# Nanobody variants against a COI1 F-box domain-containing protein

The target was a COI1 F-box domain-containing protein from fabids.

Target sequence: MVEMVWQQLGVGFAFSLKILNLRLCRTVGDESIVAIAEGCPLLEEWNLALCHGVRIVGWSSIGMNCHKLEKLHVNRCRSLCDGGLLALQNGCKQLSVLYMNGCSRITSTAIELFKCYRSDVTIKEEEKMCIGAYVGI

Starting nanobody (numbered sequentially, like the target, with no antibody scheme): QVQLQESGGGLVQAGGSLRLSCAASGTTDNIYRMGWYRQAPGKEREFVATIRIFGRINYADSVKGRFTISRDNAKNTVYLQMNSLKPEDTAVYYCAVQLIFVGPKLYWGQGTQVTVSS

Modelled complex:
């Protein structure tokens, strides 16, 4: 359902989308993420906290397609693993803030490697319910 | 190491059809993108068609409406249905794949000859 609507939007006007909040969207999985990442390559901030259906294919697609991403929220993403973090590390070269806590499938080794290779990225543990220019106006 | 096996090439008269297949083996990783490129004698290799893991397709303008790409993810196989073939389609056709973990690197097949006689 979300995937079908998003695929339609991603063809046209969604291409310029810069900010997307999908926090706690239970129906979001790898197919949805691939469609959004491919259709919205100009995303600058994406909240995927508590999106438990996003697995390695989804995370890899973000790394491959979302080169403008500056802020990413992955708090408590149950299926974000070391491979997914590595894909974000290598692909999201504009990333400056990663909101991350409670990702039990990520090893301490992977986190330390991320910090070593991406000392330009600030890791924050707080969770944001709202994101974007309209938050707190 | 991923290995690619193309099949289905051959000689066909103009207006005819051929179906190319390419099976990928030697990997347990998901294949993000599979595609076809071609190289005519004396020319540079050119893009023909590509299909991504969830079905997004791109075609070269020269083949739109005549060629159809598809994939079977369970078999790691990509197909190219080529209809209304023209002598200008004569080339060696190469299968190419991109693995999800390896970044932008393409792995290439050995190629299969397609010859379209007038």
């Amino acid at each position: 359902m979300v995937e079908m609507v998003w695929q339609q939007l991603g063809v046209g006007f969604a291409f310029s989308l810069k900010i997307l909040n999908l926090r706690l969207c239970r129906t979001v999985g790898d197919e949805s993420i691939v469609a959004i990442a491919e259709g919205c390559p100009l995303l600058e901030e994406w909240n995927l906290a508590l999106c438990h259906g996003v697995r390695i294919v989804g995370w890899s697609s973000i790394g491959m397609n979302c080169h403008k991403l500056e802020k990413l929220h992955v708090n408590r993403c149950r299926s974000l693993c070391d491979g997914g973090l590595l894909a974000l590390q290598n692909g999201c070269k504009q990333l400056s803030v990663l909101y991350m806590n409670g990702c039990s499938r990520i090893t301490s080794t992977a986190i330390e490697l991320f910090k070593c290779y991406r000392s330009d990225v600030t890791i924050k543990e707080e969770e944001k319910m709202c994101i974007g220019a309209y938050v707190g106006i | 190491q991923v290995q690619l096996q193309e099949s289905g090439g051959g000689l066909v008269q103009a207006g005819g059809s051929l179906r190319l297949s390419c099976a990928a083996s030697g990997t347990t990783d998901n294949i993000y993108r599979m595609g076809w490129y071609r190289q005519a004698p004396g020319k540079e290799r050119e893009f023909v068609a590509t299909i991504r893991i969830f079905g997004r397709i791109n075609y070269a303008d020269s083949v739109k409406g005549r060629f159809t790409i598809s994939r079977d993810n369970a078999k790691n196989t990509v197909y190219l249905q080529m209809n209304s073939l023209k002598p200008e389609d004569t080339a060696v056709y190469y299968c190419a794949v991109q693995l999800i973990f390896v970044g932008p690197k393409l792995y290439w097949g050995q190629g299969t000859q397609v010859t379209v006689s007038s």

Nothing was measured in the laboratory, and every structure and effect described here was a computational prediction.

## The surface around target E38 and M64

The first variant combined Y32V in CDR1 with I100T in CDR3. Binder Y32 had hydrogen-bonded to target E38 and N65 and rested against M64, while binder I100 had lain against target V57, S60 and M64. The pair appeared detrimental to predicted binding, and the starting design remained the incumbent. The variant could not be placed reliably on the target. Valine lacks tyrosine's reach and hydroxyl, and threonine is smaller and more polar than isoleucine, so either change could have been responsible.

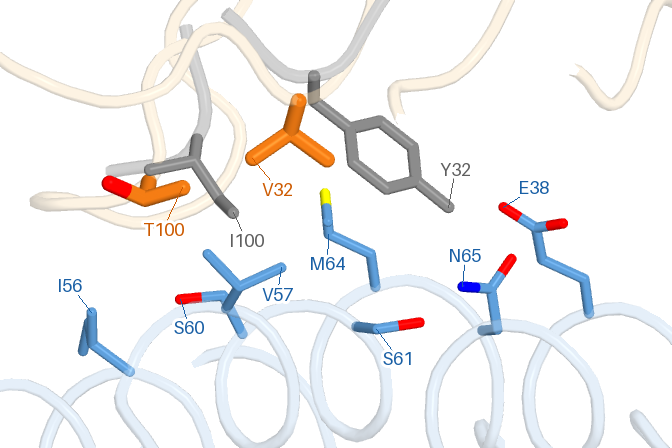
Binder changes Y32V and I100T, with old side chains in gray and new ones in orange, near target residues in blue that include E38, V57, M64 and N65. Throughout, dashed lines are the polar contacts of just the one model drawn; some don't hold up in repeat predictions, and the text doesn't count them.

The next variant paired Y32H with R56N in CDR2. Both original residues had engaged target E38, Y32 through a hydrogen bond and R56 through packing and a salt bridge. For this variant, the predicted binding affinity declined, and neither change was kept. The binding geometry was again uncertain. Shortening both side chains and removing the arginine's charge may have left the acidic E38 poorly partnered.

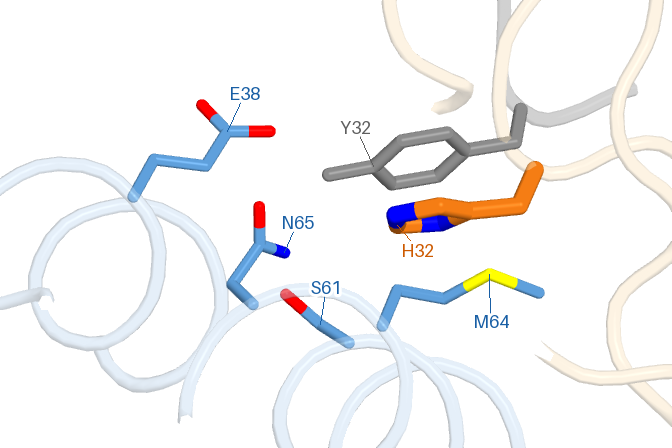
Binder change Y32H beside target E38, S61, M64 and N65.

R52S in CDR2 was then tested with F101L in CDR3. Binder R52 had lain against target E38 and formed a salt bridge with it, and binder F101 had contacted target I56 and G83. Predicted affinity for the target rose sharply relative to the incumbent, and both changes were carried forward.

S52 hydrogen-bonded to target E38, and L101 kept the contact with target I56 but not with G83. Elsewhere, binder R33 gained a salt bridge to E38, and binder Y32 gained packing against target V34 and S61. One reading was that the small serine made room for R33 to take over the charge pairing and for CDR1 to settle closer. The contribution of the leucine could not be separated from this.

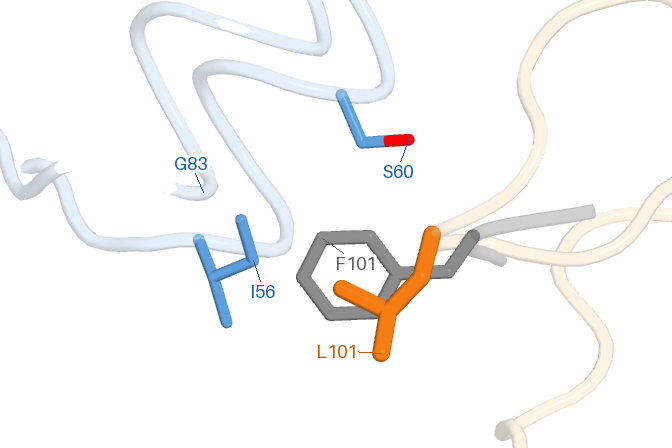
Binder change F101L near target I56, S60 and G83.

## The CDR1 periphery and the patch around target I56 and V57

D29F and N30K were introduced together in CDR1, where neither D29 nor N30 of the incumbent had a persistent contact with the target. Their effect on predicted binding, judged against the incumbent, was an improvement, and both were retained. F29 and K30 made no lasting target contact either. In CDR3, binder L101 gained packing against target G83 and a backbone hydrogen bond to N90, while binder I100 lost a backbone hydrogen bond to target S60. The benefit may have come indirectly, from loop shape or a more positive charge, but the contacts did not establish a cause.

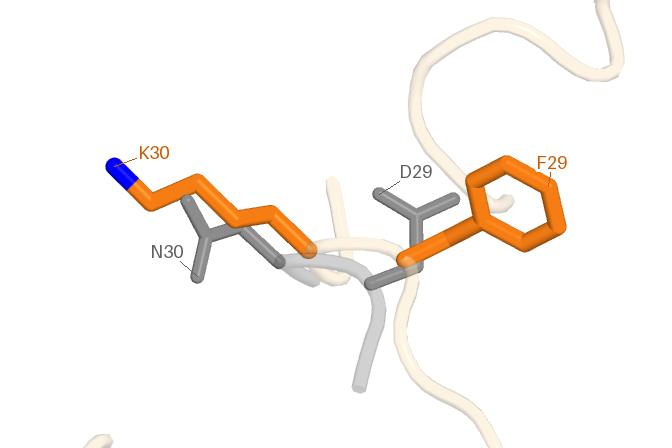
Binder changes D29F and N30K, with no target residue close enough to be drawn.

The following variant carried I53W in CDR2 and V102I in CDR3. Binder I53 had rested on target V57, and binder V102 had only grazed target N90. In the prediction, this combination hurt binding, and it was discarded. W53 and I102 reproduced the contacts of their predecessors, but neighboring binder F54 no longer reached V57. The bulky indole may have disturbed the shared packing around that valine, although its effect was not isolated.

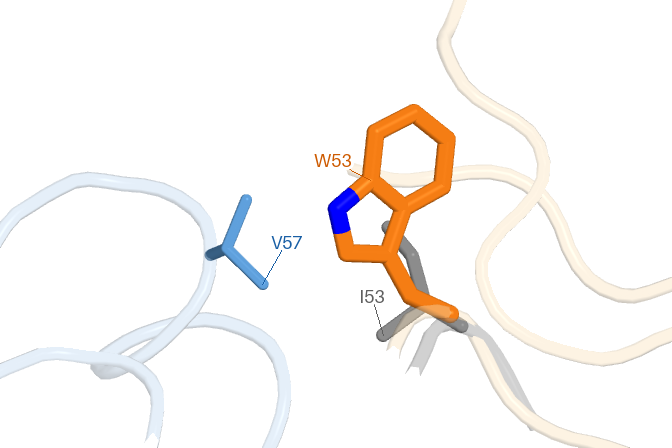
Binder change I53W next to target V57.

L101I was made alone. Binder L101 had contacted target I56 and G83, with its backbone hydrogen-bonded to target N90. In terms of predicted binding, the variant was improved, and it became the incumbent. I101 lay against target I56 and L86, and its backbone bonded to S60 as well as N90. Because leucine and isoleucine are isomers, shape was the likely explanation. Branching at the β-carbon may have directed the side chain toward the hydrophobic L86 while positioning the backbone for the added bond.

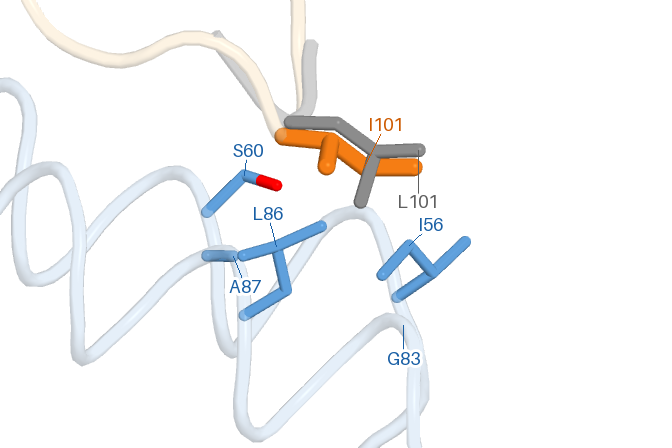
Binder change L101I among target I56, S60, G83, L86 and A87.

I101F then put the starting residue back at this position, replacing the isoleucine that had contacted target I56 and L86 and made backbone bonds to S60 and N90. The change appeared detrimental to predicted binding, so I101 stayed. F101 touched target I56 and G83 and kept the bond to N90, but the L86 contact and the S60 bond were gone. This was the same pattern as with leucine, suggesting that the site rewarded isoleucine's particular shape more than hydrophobic bulk.

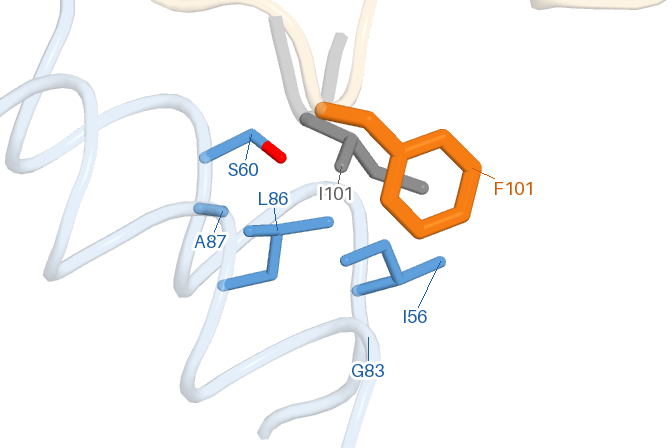
Binder change I101F among target I56, S60, G83, L86 and A87.

## The central helices and their flanks

Y32Q was combined with G103V in CDR3. In the incumbent, Y32 had lain against target V34, S61 and M64 and hydrogen-bonded to E38 and N65, while binder G103 had made only glancing contact with target M64 and N90. For this variant, the predicted affinity declined steeply, and the incumbent stood. No dependable bound arrangement was obtained. Glutamine can form hydrogen bonds but offers no ring for packing, and valine restricts the backbone far more than glycine does. Either or both could have mattered.

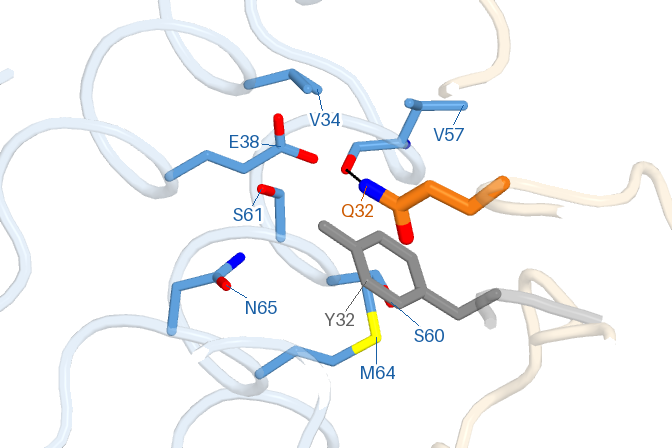
Binder change Y32Q near target V34, E38, S61, M64 and N65.

F54W enlarged the CDR2 aromatic residue that had covered target D30, E31, V34 and V57. Expected affinity for the target fell relative to the incumbent, and F54 was kept. W54 touched the same target residues, but binder I53 lost its contact with V57. The larger ring thus found no new partner and probably displaced its neighbor, mirroring what had been seen in the variant containing I53W.

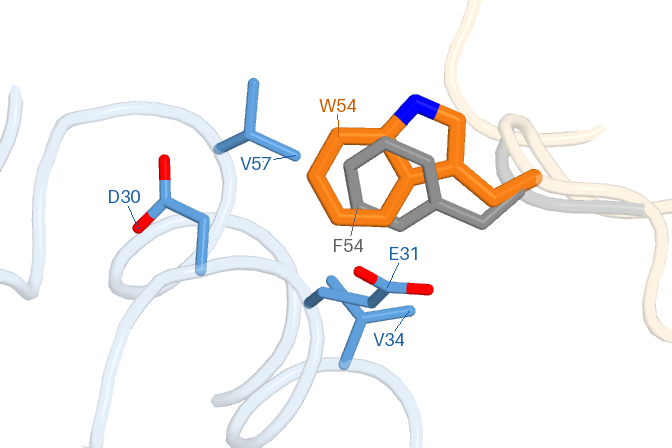
Binder change F54W against target D30, E31, V34 and V57.

G103R and P104E placed charged residues side by side in CDR3. Binder G103 had brushed target M64 and N90, and binder P104 had skimmed target G63, M64, H67, N90 and G91. The predicted effect on binding was a large reduction, and the pair was rejected.

R103 remained marginally in touch with N90, and E104 formed a salt bridge with target K93. However, binder I101 lost its packing against target L86 and its backbone bonds to S60 and N90. Glycine and proline have unusual backbone preferences and may have held the loop in the shape that presented I101. The new salt bridge evidently did not compensate.

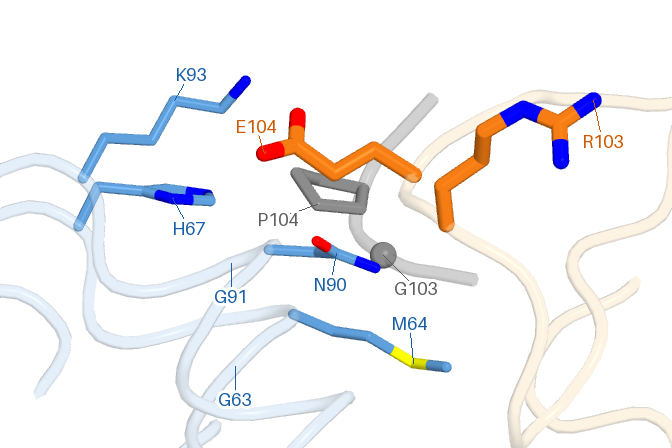
Binder changes G103R and P104E near target M64, H67, N90 and K93.

I53L and R56H were made together in CDR2. Binder I53 had contacted target V57, and binder R56 by this stage lay against target E38 without a salt bridge. When evaluated computationally, the pair hurt binding and was not adopted. L53 and H56 retained those contacts, but binder F54 again lost target V57. This loss accompanied both replacements of I53, hinting that isoleucine helped to seat F54, although each came with a second change and the histidine may have contributed here.

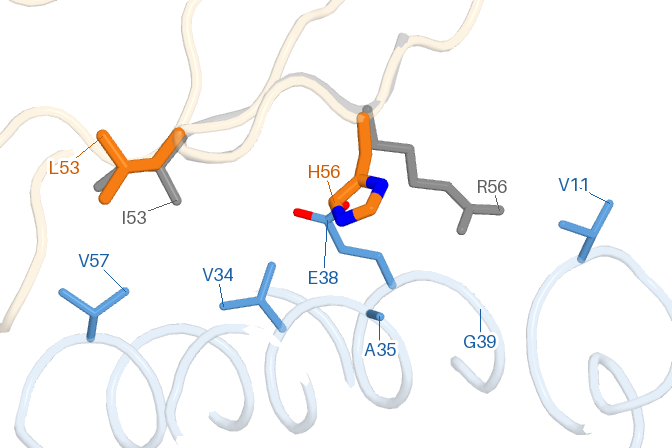
Binder changes I53L and R56H near target V34, A35, E38 and V57.

## Binder contacts with target E38, S60 and N65

Y32F removed only the hydroxyl from the binder residue that had hydrogen-bonded to target E38 and N65 and packed against V34, S61 and M64. Binding, as modelled, was impaired, and tyrosine was retained. F32 preserved the packing but formed neither hydrogen bond. This comparison pointed directly to a contribution from the hydroxyl beyond that of the ring.

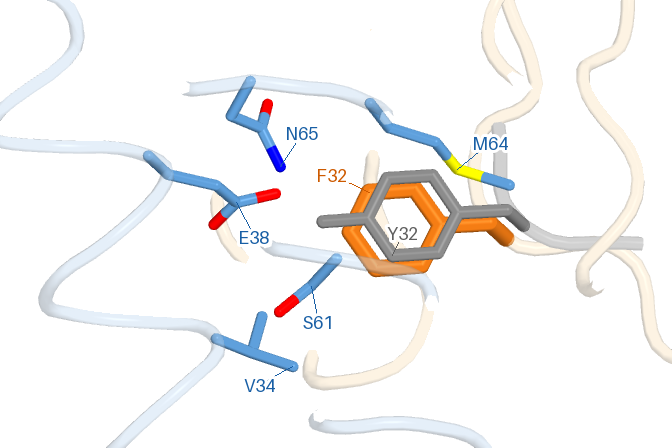
Binder change Y32F among target V34, E38, S61, M64 and N65.

Y32L was paired with I100H. Along with the packing and hydrogen bonds of Y32, this put in question the contacts that binder I100 had made with target I56 and S60. The combination appeared strongly detrimental to predicted binding and was dropped. Its position on the target was too uncertain for contacts to be assigned. Leucine could not supply the tyrosine's hydrogen bonds, and histidine brought a polar ring to a partly hydrophobic site, but their separate costs were unknown.

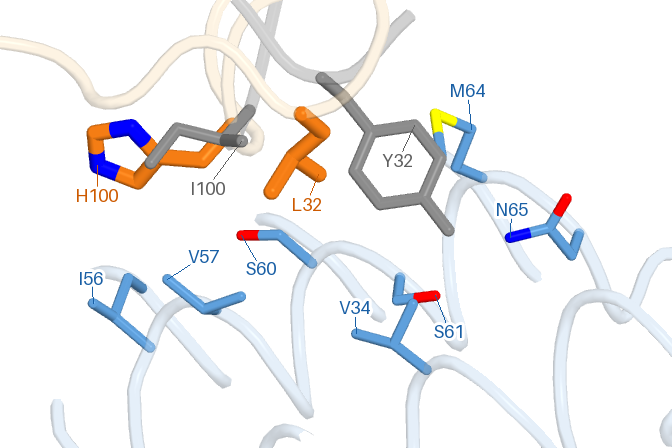
Binder changes Y32L and I100H near target V34, I56, S60, M64 and N65.

Y32T was tested with L99I in CDR3. Binder Y32 had spanned target V34, E38, S61, M64 and N65, whereas binder L99 had made only slight contact with M64. The predicted affinity declined markedly, leaving the incumbent in place. The model gave no trustworthy complex. Threonine carries a hydroxyl, but probably too near the backbone to reach the tyrosine's partners. An additional effect of L99I on the CDR3 loop could not be excluded.

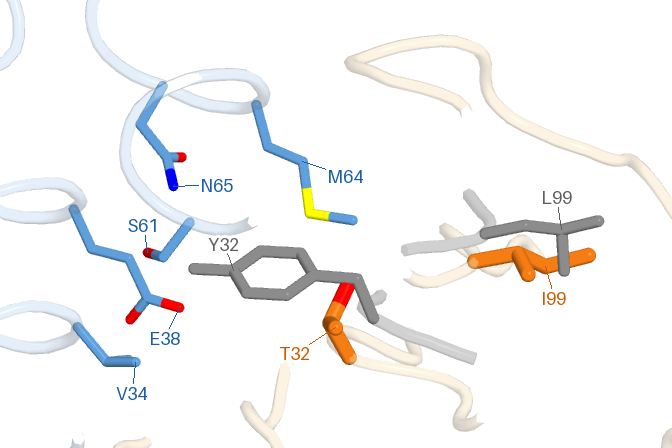
Binder change Y32T, made together with L99I, near target V34, E38, M64 and N65.

I100D, made alone, altered the binder side chain that had rested on target I56 and S60. Predicted affinity fell far below that of the incumbent, and I100 was kept. The variant had no well-defined docking position. Placing a carboxylate against target I56 would be expected to cost both hydration and hydrophobic packing. A need for a nonpolar residue here was also consistent with the variants containing I100T and I100H.

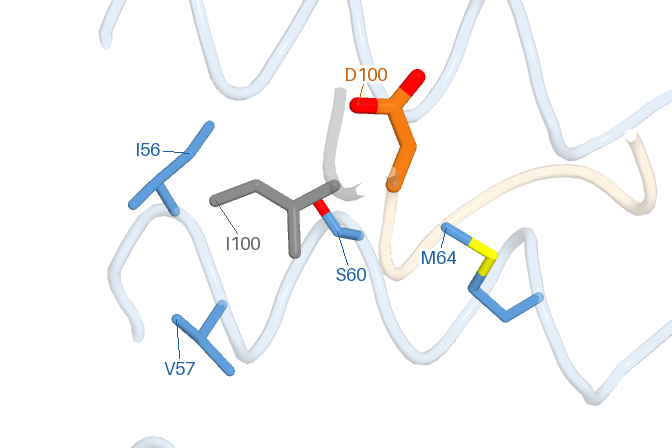
Binder change I100D, with the variant laid onto the earlier design's pose, near target I56, V57, S60 and M64.

Y32H was next examined by itself, again replacing the tyrosine that had bonded to target E38 and N65 and lain against V34, S61 and M64. Its effect on computed binding was a large reduction, and it was not carried forward. H32 kept the packing partners but made neither hydrogen bond, while binder R56 gained a salt bridge to E38. The greater loss than with phenylalanine suggested that the smaller, more polar ring also filled the site less well.

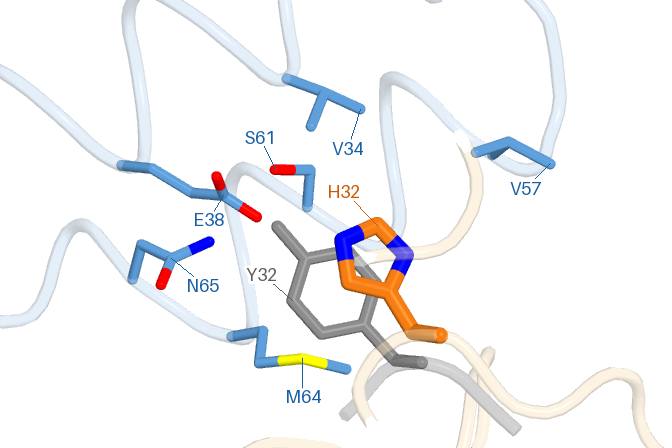
Binder change Y32H among target V34, E38, S61, M64 and N65.

R33Y in CDR1 was combined with S52G in CDR2. Binder R33 had formed a salt bridge with target E38 and a hydrogen bond with N65, and binder S52 had hydrogen-bonded to E38. On evaluation, the pair was predicted to hurt binding severely, and the incumbent was unchanged. Y33 hydrogen-bonded to E38 but not to N65, and G52 had no stable target contact. Binder R56 again picked up a salt bridge to E38, which apparently could not replace the network supplied by R33 and S52.

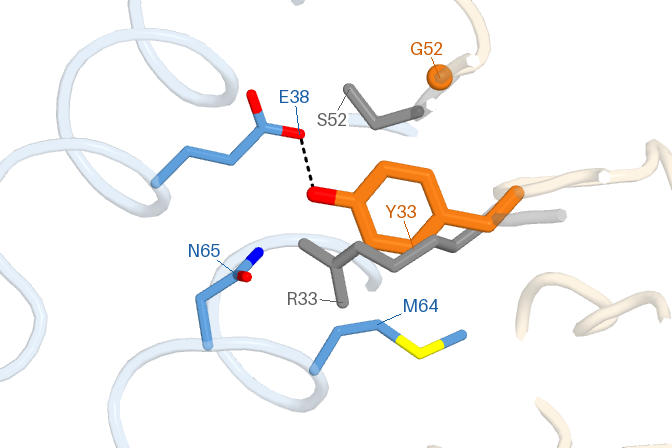
Binder changes R33Y and S52G near target E38, M64 and N65.

## The interface as a whole

The best design carried D29F, N30K, R52S and F101I, the last reached by way of leucine. Its predicted binding was far better than that of the starting nanobody, and its interface was modelled with confidence.

Final nanobody: QVQLQESGGGLVQAGGSLRLSCAASGTTFKIYRMGWYRQAPGKEREFVATISIFGRINYADSVKGRFTISRDNAKNTVYLQMNSLKPEDTAVYYCAVQLIIVGPKLYWGQGTQVTVSS

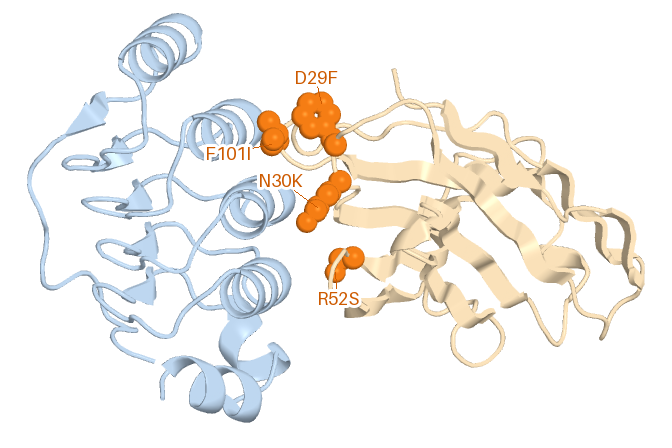
The whole final complex, with the target in pale blue, the binder in pale orange and the side chains that differ from the start as orange spheres.

The predictions favored a polar network around target E38 and N65, built from binder Y32, R33 and S52, with binder R56 alongside E38 and Q98 against target M64. Position 32 called for tyrosine, whose ring met target V34, S61 and M64 while its hydroxyl supplied hydrogen bonds. A positive charge at 33 with a small hydrogen-bonding residue at 52 was the preferred arrangement, though these positions were changed only in combinations.

On the hydrophobic surfaces, the predictions favored fit over size. Binder I53 and F54 shared target V57, nonpolar I100 rested on target I56 and S60, and β-branched I101 reached target I56 and L86 while its backbone bonded to S60 and N90. Binder F29 and K30 were favored as a pair despite having no steady target contact.

The changes to avoid, by the same predictions, were any of the tested replacements of Y32, a negative charge at 100, leucine or phenylalanine at 101, and tryptophan at 54. Altering I53 or the G103–P104 segment also looked unfavorable, on the weaker evidence of paired changes. New salt bridges did not raise predicted affinity when they came at the expense of this close packing and hydrogen bonding.